# Side-chain choices in a minibinder for an Echinococcus protein

The target is a DUF5726 domain-containing protein from Echinococcus.

Target sequence: MSKANQPSLSRNARNWEAETDEPRSTLVAAPADLPPFEEDMNFEEWLLTAKFNLPLYSCCQRIPLILRALPHDLFVAAVGAGINHDTDVDQCCEILAQLVIDHEEGTLARDFFQRFQKVDEADEEYASNLQLLAERAFRGCPPNKIANWVAVQFKHRIRPSTLTEKLCGAKTNSWTNWSSLQP

Starting binder sequence: MKELISDIRLLLEEGQDASTIYYMVVAYRRMEPGKVYTEEDIERIRKEILKKLSAEEAEDILEMVFN

Predicted structure:
Amino acid sequence: MSKANQPSLSRNARNWEAETDEPRSTLVAAPADLPPFEEDMNFEEWLLTAKFNLPLYSCCQRIPLILRALPHDLFVAAVGAGINHDTDVDQCCEILAQLVIDHEEGTLARDFFQRFQKVDEADEEYASNLQLLAERAFRGCPPNKIANWVAVQFKHRIRPSTLTEKLCGAKTNSWTNWSSLQP
Amino acid sequence: MKELISDIRLLLEEGQDASTIYYMVVAYRRMEPGKVYTEEDIERIRKEILKKLSAEEAEDILEMVFN
Repeated sequence: MSKANQPSLSRNARNWEAETDEPRSTLVAAPADLPPFEEDMNFEEWLLTAKFNLPLYSCCQRIPLILRALPHDLFVAAVGAGINHDTDVDQCCEILAQLVIDHEEGTLARDFFQRFQKVDEADEEYASNLQLLAERAFRGCPPNKIANWVAVQFKHRIRPSTLTEKLCGAKTNSWTNWSSLQP
Repeated sequence: MKELISDIRLLLEEGQDASTIYYMVVAYRRMEPGKVYTEEDIERIRKEILKKLSAEEAEDILEMVFN
């Protein structure tokens, strides 16, 4: 009943007066209240810090503050994913988390396909490292597909000198055994 | 672009299948999400894929990645 003065649109002007104090608060926040997210940082830890500080700012400033804290490539990806000034902060954080995961998986996948056995890496160690890398890079892929990729990569990327030493260790007549193993 | 083509070529020479090539191209796109692939870029990728894979496989890869 006391809410009978329902010119709610005209009350917007009075909300302006209350909000004038917020601009002064944000001017004090000109220092980097959101620490920049750098590529070597843990995104979840950075996000916790950012979300702790966001309530200190008006709702309209929160998305710009988050985006300005991002490295350029992540900023571009965020805008490309549809993040804008009207995006809900929790949804923005979910989108950013997924973009970071996607980037990490893409990097791991390329690393997997380019991964050669190192000079001082034993064959079993190489196979184990390939398997671990593939499991991180291709989460959600069927395990048998991952196992096939690891086997193919191992076969092609093992060091020739290591393979040669194994063949030489099997003596000079081992090539006949090698031939008989082929279908 | 030269790095992507080189990696595709290497994988194809090793006898890798179409799904492997698909994941390699996806990995490059994920690493550089702001990069725009021109029609010339896509055609160069197609030509490299066609060296070892069928036209159907090449179009499947390109459609899944770029469409």

All structures and binding outcomes here are computed predictions; none has been measured.

## The binder's second helix

Problem: In the starting design, our first reference, binder Arg30 forms a salt bridge with target Glu105 and rests against Asp102 and Gly106. Is binding impaired by R30S?

Solution: Yes, predicted binding is impaired, and the variant has no reliable bound pose. Serine probably lacks the reach and positive charge that suit this acidic patch.

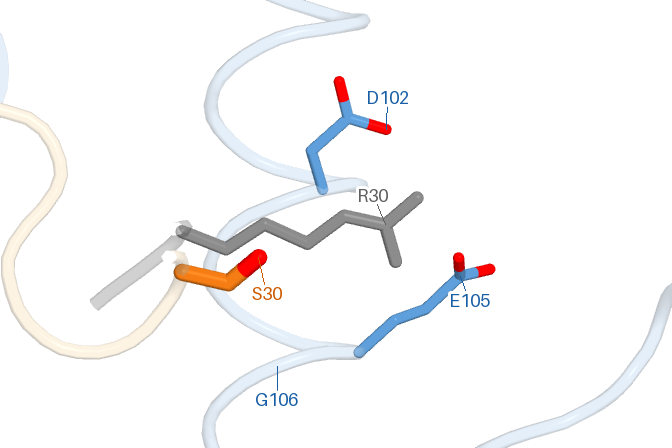
R30S beside target Asp102, Glu105 and Gly106, with the old side chain in gray, the new one in orange and target residues in blue. Each close-up shows one of several predicted models, with close polar atoms joined by dashes; the description keeps to bonds found in a majority of the models.

Problem: Binder Ala27 sits against Gly106, Ala109 and Arg110 on a target helix. Does A27H weaken or strengthen binding?

Solution: It weakens predicted binding, leaving the binder's placement uncertain. Small side chains let helices approach closely, and a histidine ring may not fit the gap.

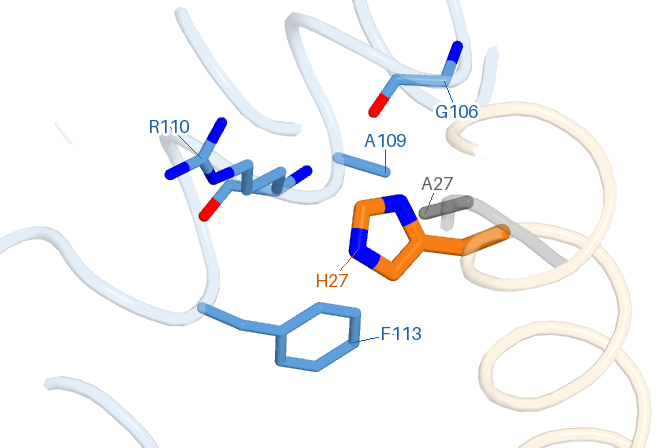
A27H with target Gly106, Ala109, Arg110 and Phe113.

Problem: Binder Met24 leans on target Phe113. What is the expected binding outcome of M24F?

Solution: Probably diminished binding. No dependable pose emerges to show why. Both side chains are hydrophobic, but flexible methionine may settle against the target's ring in a way that rigid phenylalanine cannot.

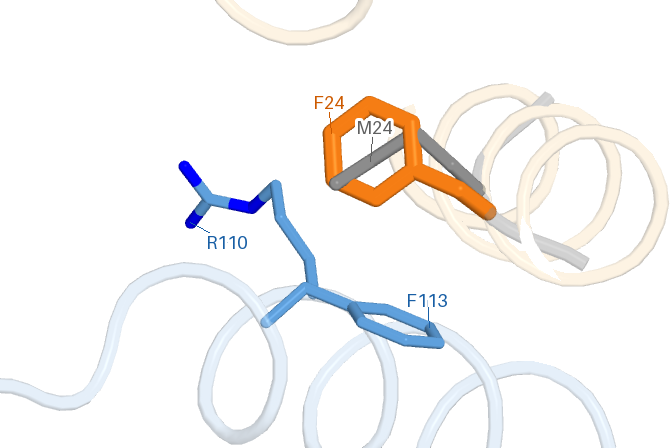
M24F laid onto the earlier design's pose, with target Arg110 and Phe113.

Problem: Binder Tyr28 lies against target Arg110. Is the interaction likely to be reinforced by Y28E?

Solution: No, it is predicted to be undermined. Glutamate looks like a natural partner for arginine, but the variant cannot be placed with confidence, so there is no evidence of a salt bridge and no clear cause for the loss.

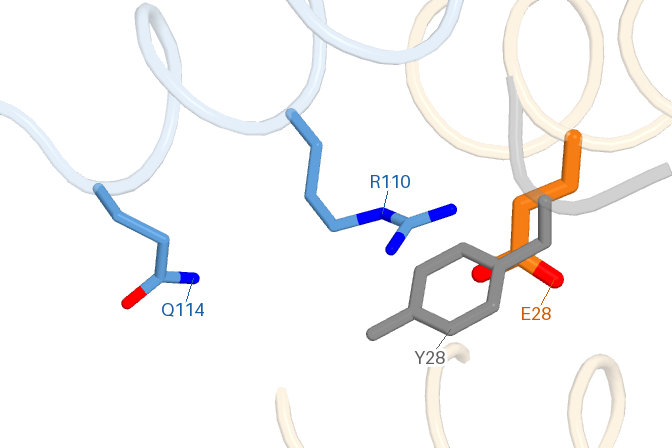
Y28E with target Arg110 and Gln114.

Problem: Binder Ser19, early in the second helix, only grazes target Trp149. Is binding impaired by S19W?

Solution: No, predicted binding is preserved. The new tryptophan reaches target Leu181, while binder Tyr23 loses contact with target Phe138. The gain and loss may cancel, and the starting design remains the reference.

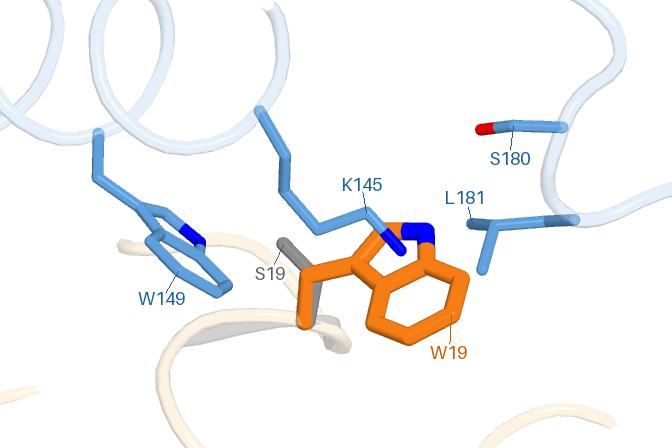
S19W with target Lys145, Trp149, Ser180 and Leu181, the old binder laid onto the new pose.

Problem: Binder Val26, in the same helix, makes no consistent contact with the target. Does V26R weaken or strengthen binding?

Solution: It greatly strengthens predicted binding, and this variant becomes the reference. The contacts do not explain the gain: Arg26 has no steady target partner either, and binder Arg30 loses its contact with target Gly106. An effect on helix stability or long-range electrostatics is possible, but speculative.

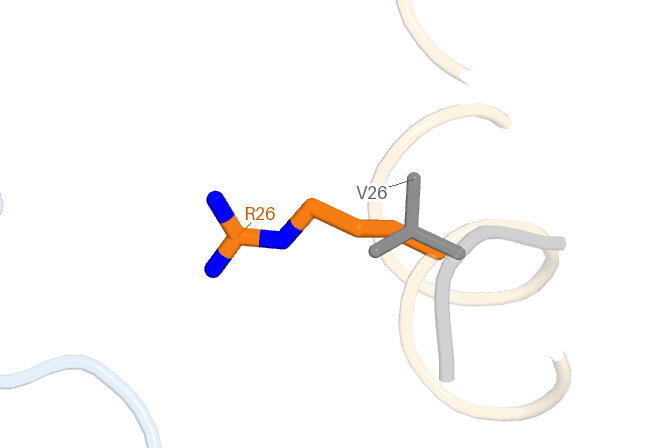
V26R, with no target residue close enough to be drawn.

## The first helix and the loop after the second

Problem: Binder Glu14, in the first helix, forms a salt bridge with target Arg157. It also touches target His156 and makes a backbone hydrogen bond to it. What is the expected binding outcome of E14H?

Solution: Probably much diminished binding. His14 touches and hydrogen-bonds to target His156, but the salt bridge disappears, as does the hydrogen bond from binder Gln16 to target Gln153. Losing the negative charge is the likely cost, and a new salt bridge from binder Glu3 to target Arg110 apparently cannot cover it.

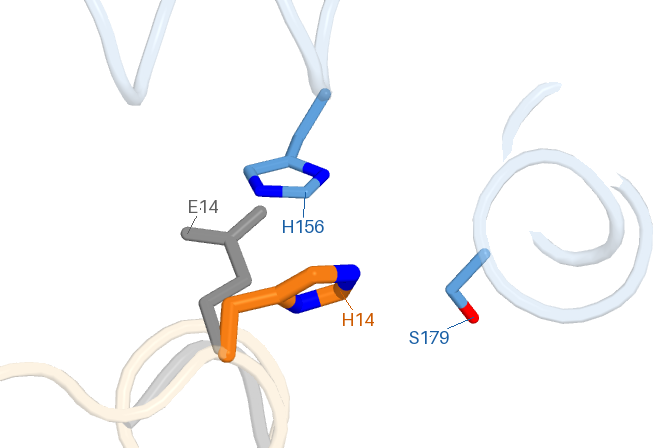
E14H with target His156 and Ser179, the old binder laid onto the new pose.

Problem: Binder Gly34, in the loop after the second helix, brushes target Asp73, Val76 and Ala77. Is the interaction likely to be reinforced by G34D?

Solution: No, the modelled interaction is undermined, even though Asp34 settles against target Val76. The loop may need glycine's backbone freedom, or the new acid may be repelled by target Asp73.

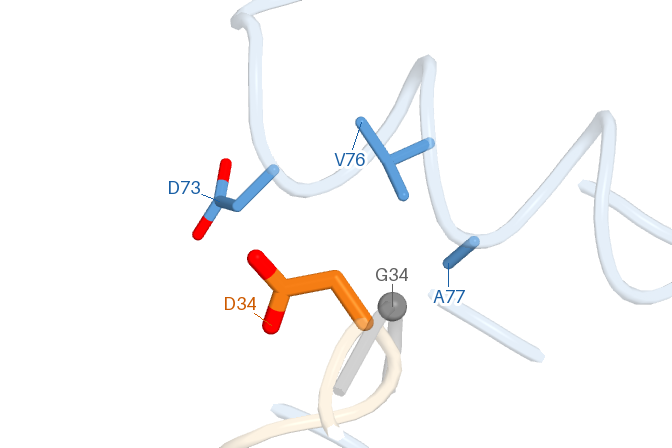
G34D with target Asp73, Val76 and Ala77.

Problem: The reference still has Glu14 engaging target His156 and Arg157. Is binding impaired by E14N, which puts a shorter, neutral side chain there?

Solution: Yes, predicted binding is severely impaired. Asn14 contacts target His156 and hydrogen-bonds to it, but has no salt bridge to Arg157. Binder Gln16 again loses its bond to target Gln153. As with histidine, holding His156 alone seems insufficient.

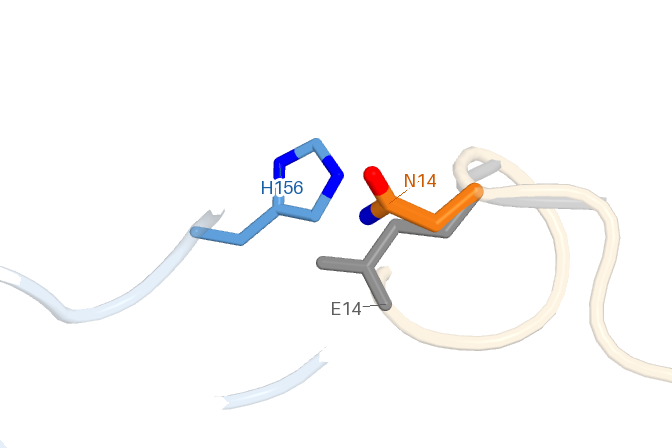
E14N with target His156, the old binder laid onto the new pose.

## Around target Phe113, Trp149 and His156

Problem: Binder Thr20, in the second helix, touches target Phe113 and hydrogen-bonds to Trp149. Does T20A weaken or strengthen binding?

Solution: It strengthens predicted binding, making T20A+V26R the reference. Ala20 gives up the hydrogen bond and nestles against both rings. Binder Leu10 now reaches target Phe116, binder Glu14 adds packing against target Arg157, and binder Gln16 moves its hydrogen bond from target Gln153 to the backbone of Trp149. The smaller side chain plausibly lets this whole region seat more snugly.

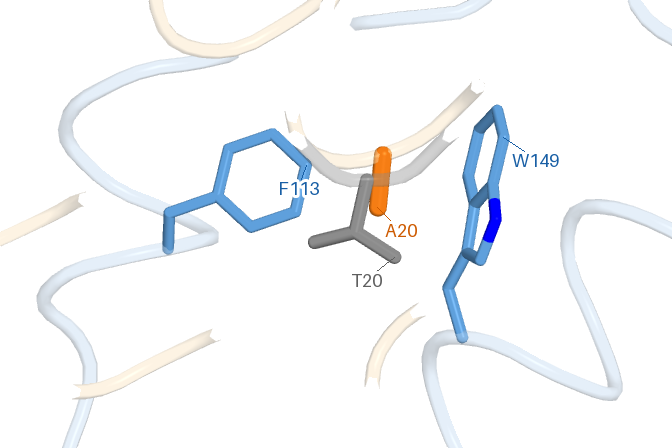
T20A with target Phe113 and Trp149.

Problem: Binder Ala20 now presents a methyl group to target Phe113 and Trp149. What is the expected binding outcome of A20D?

Solution: Probably sharply diminished binding. Asp20 touches and hydrogen-bonds to target Trp149 but leaves Phe113, and the binder shifts. Its Leu10 moves from target Phe116 to His156, and its Glu14 trades target Arg157 for Val152, leaving binder Asp7 to pair with that arginine. The likely trouble is the cost of burying a charge against aromatic rings.

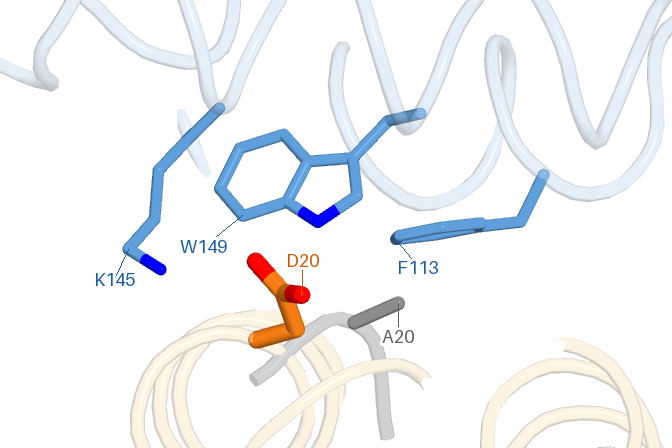
A20D with target Phe113, Lys145 and Trp149.

Problem: In the reference, binder Glu14 lies against target His156 and Arg157 and forms a salt bridge with the latter. Is the interaction likely to be reinforced by E14Q, which keeps the length but removes the charge?

Solution: No, it is predicted to be badly undermined. Gln14 touches target His156 and makes a backbone hydrogen bond to it, but loses Arg157. Binder Leu10 and Tyr23 also let go of target Phe116 and Phe113, respectively, although binder Gln16 regains its bond to target Gln153. Because glutamine so closely resembles glutamate, this is the best evidence that the charge itself matters.

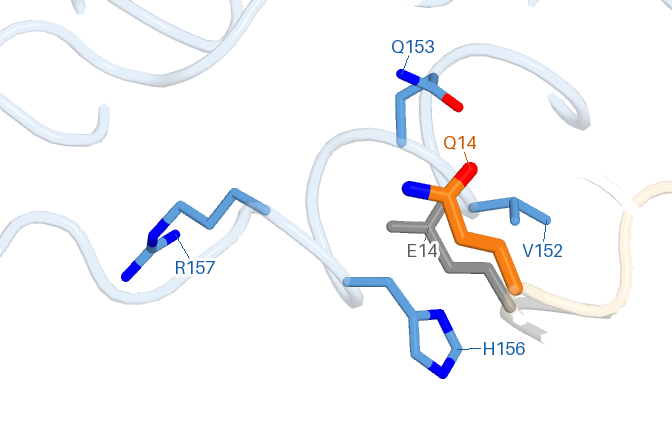
E14Q with target Val152, Gln153, His156 and Arg157.

## Along the target helix bearing Arg110 and Gln114

Problem: Binder Asp7, in the first helix, hydrogen-bonds to target Gln114. Is binding impaired by D7T?

Solution: No, predicted binding is preserved, and the reference keeps Asp7. Thr7 bonds to the same partner, binder Glu3 adds another hydrogen bond to it, and binder Met24 gains contact with target Arg110. A neutral polar group appears sufficient here.

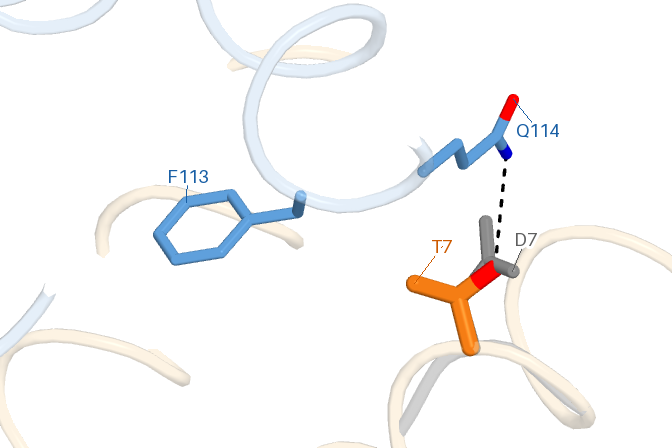
D7T with target Phe113 and Gln114.

Problem: Binder Tyr28 still rests on target Arg110. Does Y28D weaken or strengthen binding?

Solution: Neither; predicted binding is steady, and the substitution is not carried forward. Asp28 has no lasting target contact, so the tyrosine ring seems dispensable in this reference. Y28E fared worse, but it was made before T20A+V26R, so the difference could lie in either the side chain or the surrounding design.

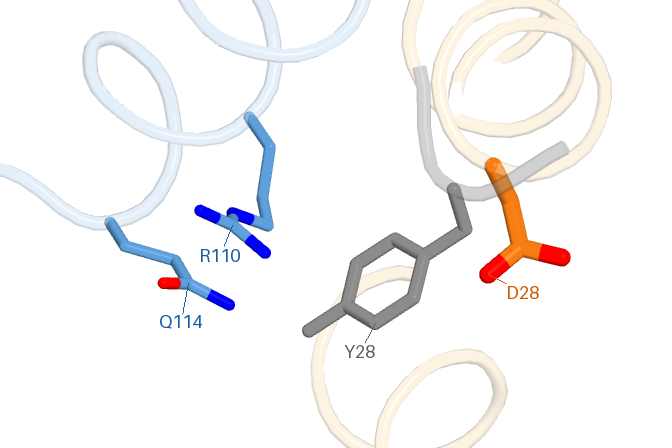
Y28D with target Arg110 and Gln114.

Problem: Binder Met31, late in the second helix, makes a backbone hydrogen bond to target His103 and lies across Gly106, Thr107 and Arg110. What is the expected binding outcome of M31E?

Solution: Probably unchanged binding, so the reference stands. Glu31 keeps the backbone bond and loses target Gly106, while adding a hydrogen bond and a salt bridge to its contacts with Thr107 and Arg110, respectively. That arginine also gains a salt bridge from binder Glu3 and a hydrogen bond from binder Tyr28. These extra polar contacts may only repay the cost of shedding water.

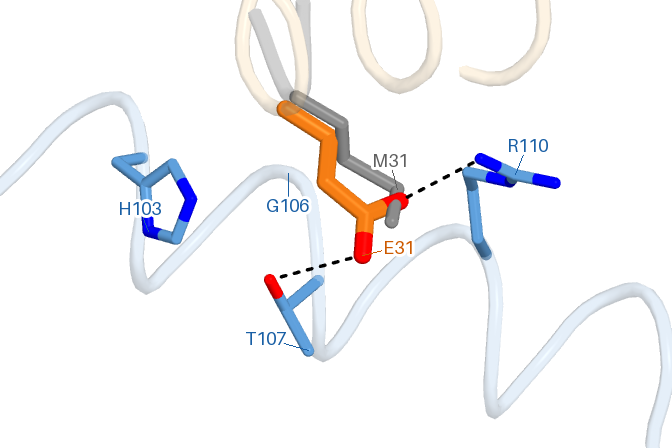
M31E with target His103, Gly106, Thr107 and Arg110.

## The whole interface

The best design in the series is T20A+V26R. Its predicted binding is far better than that of the start, and its interface is modelled with confidence.

Final binder sequence: MKELISDIRLLLEEGQDASAIYYMVRAYRRMEPGKVYTEEDIERIRKEILKKLSAEEAEDILEMVFN

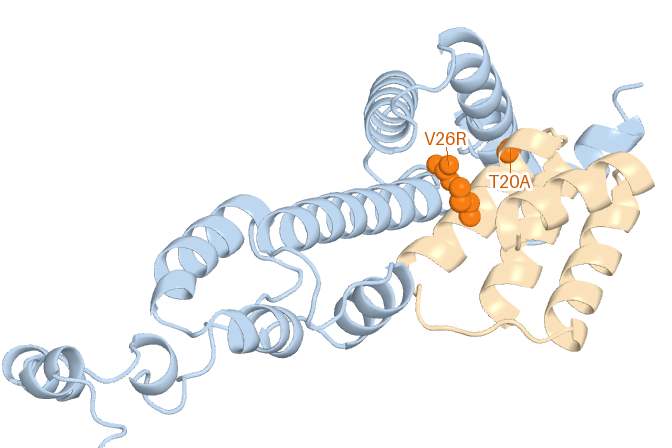
The final complex, with the target in pale blue, the binder in pale orange and the side chains that differ from the start as orange spheres.

What does this target want from a binder? The predictions favor a close-fitting nonpolar center with complementary charges on either side. In the center, binder Ala20, Tyr23 and Met24 meet target Phe113, with the first two also touching Trp149, while binder Ala27 fits against target Gly106 and Ala109. Alanine is favored at positions 20 and 27, and flexible methionine at 24.

On the flanks, the predictions favor glutamate at binder position 14, paired with target Arg157, and arginine at 30, paired with target Asp102 and Glu105. They also favor arginine at binder position 26, although no direct contact accounts for it. Positions 7, 19 and 31 each tolerate the one substitution tried, and position 28 gives mixed results.

In the binder, the predictions argue against removing the charge at 14 or 30, adding an acid at 20 or in place of Gly34, and putting a bulky ring at 24 or 27.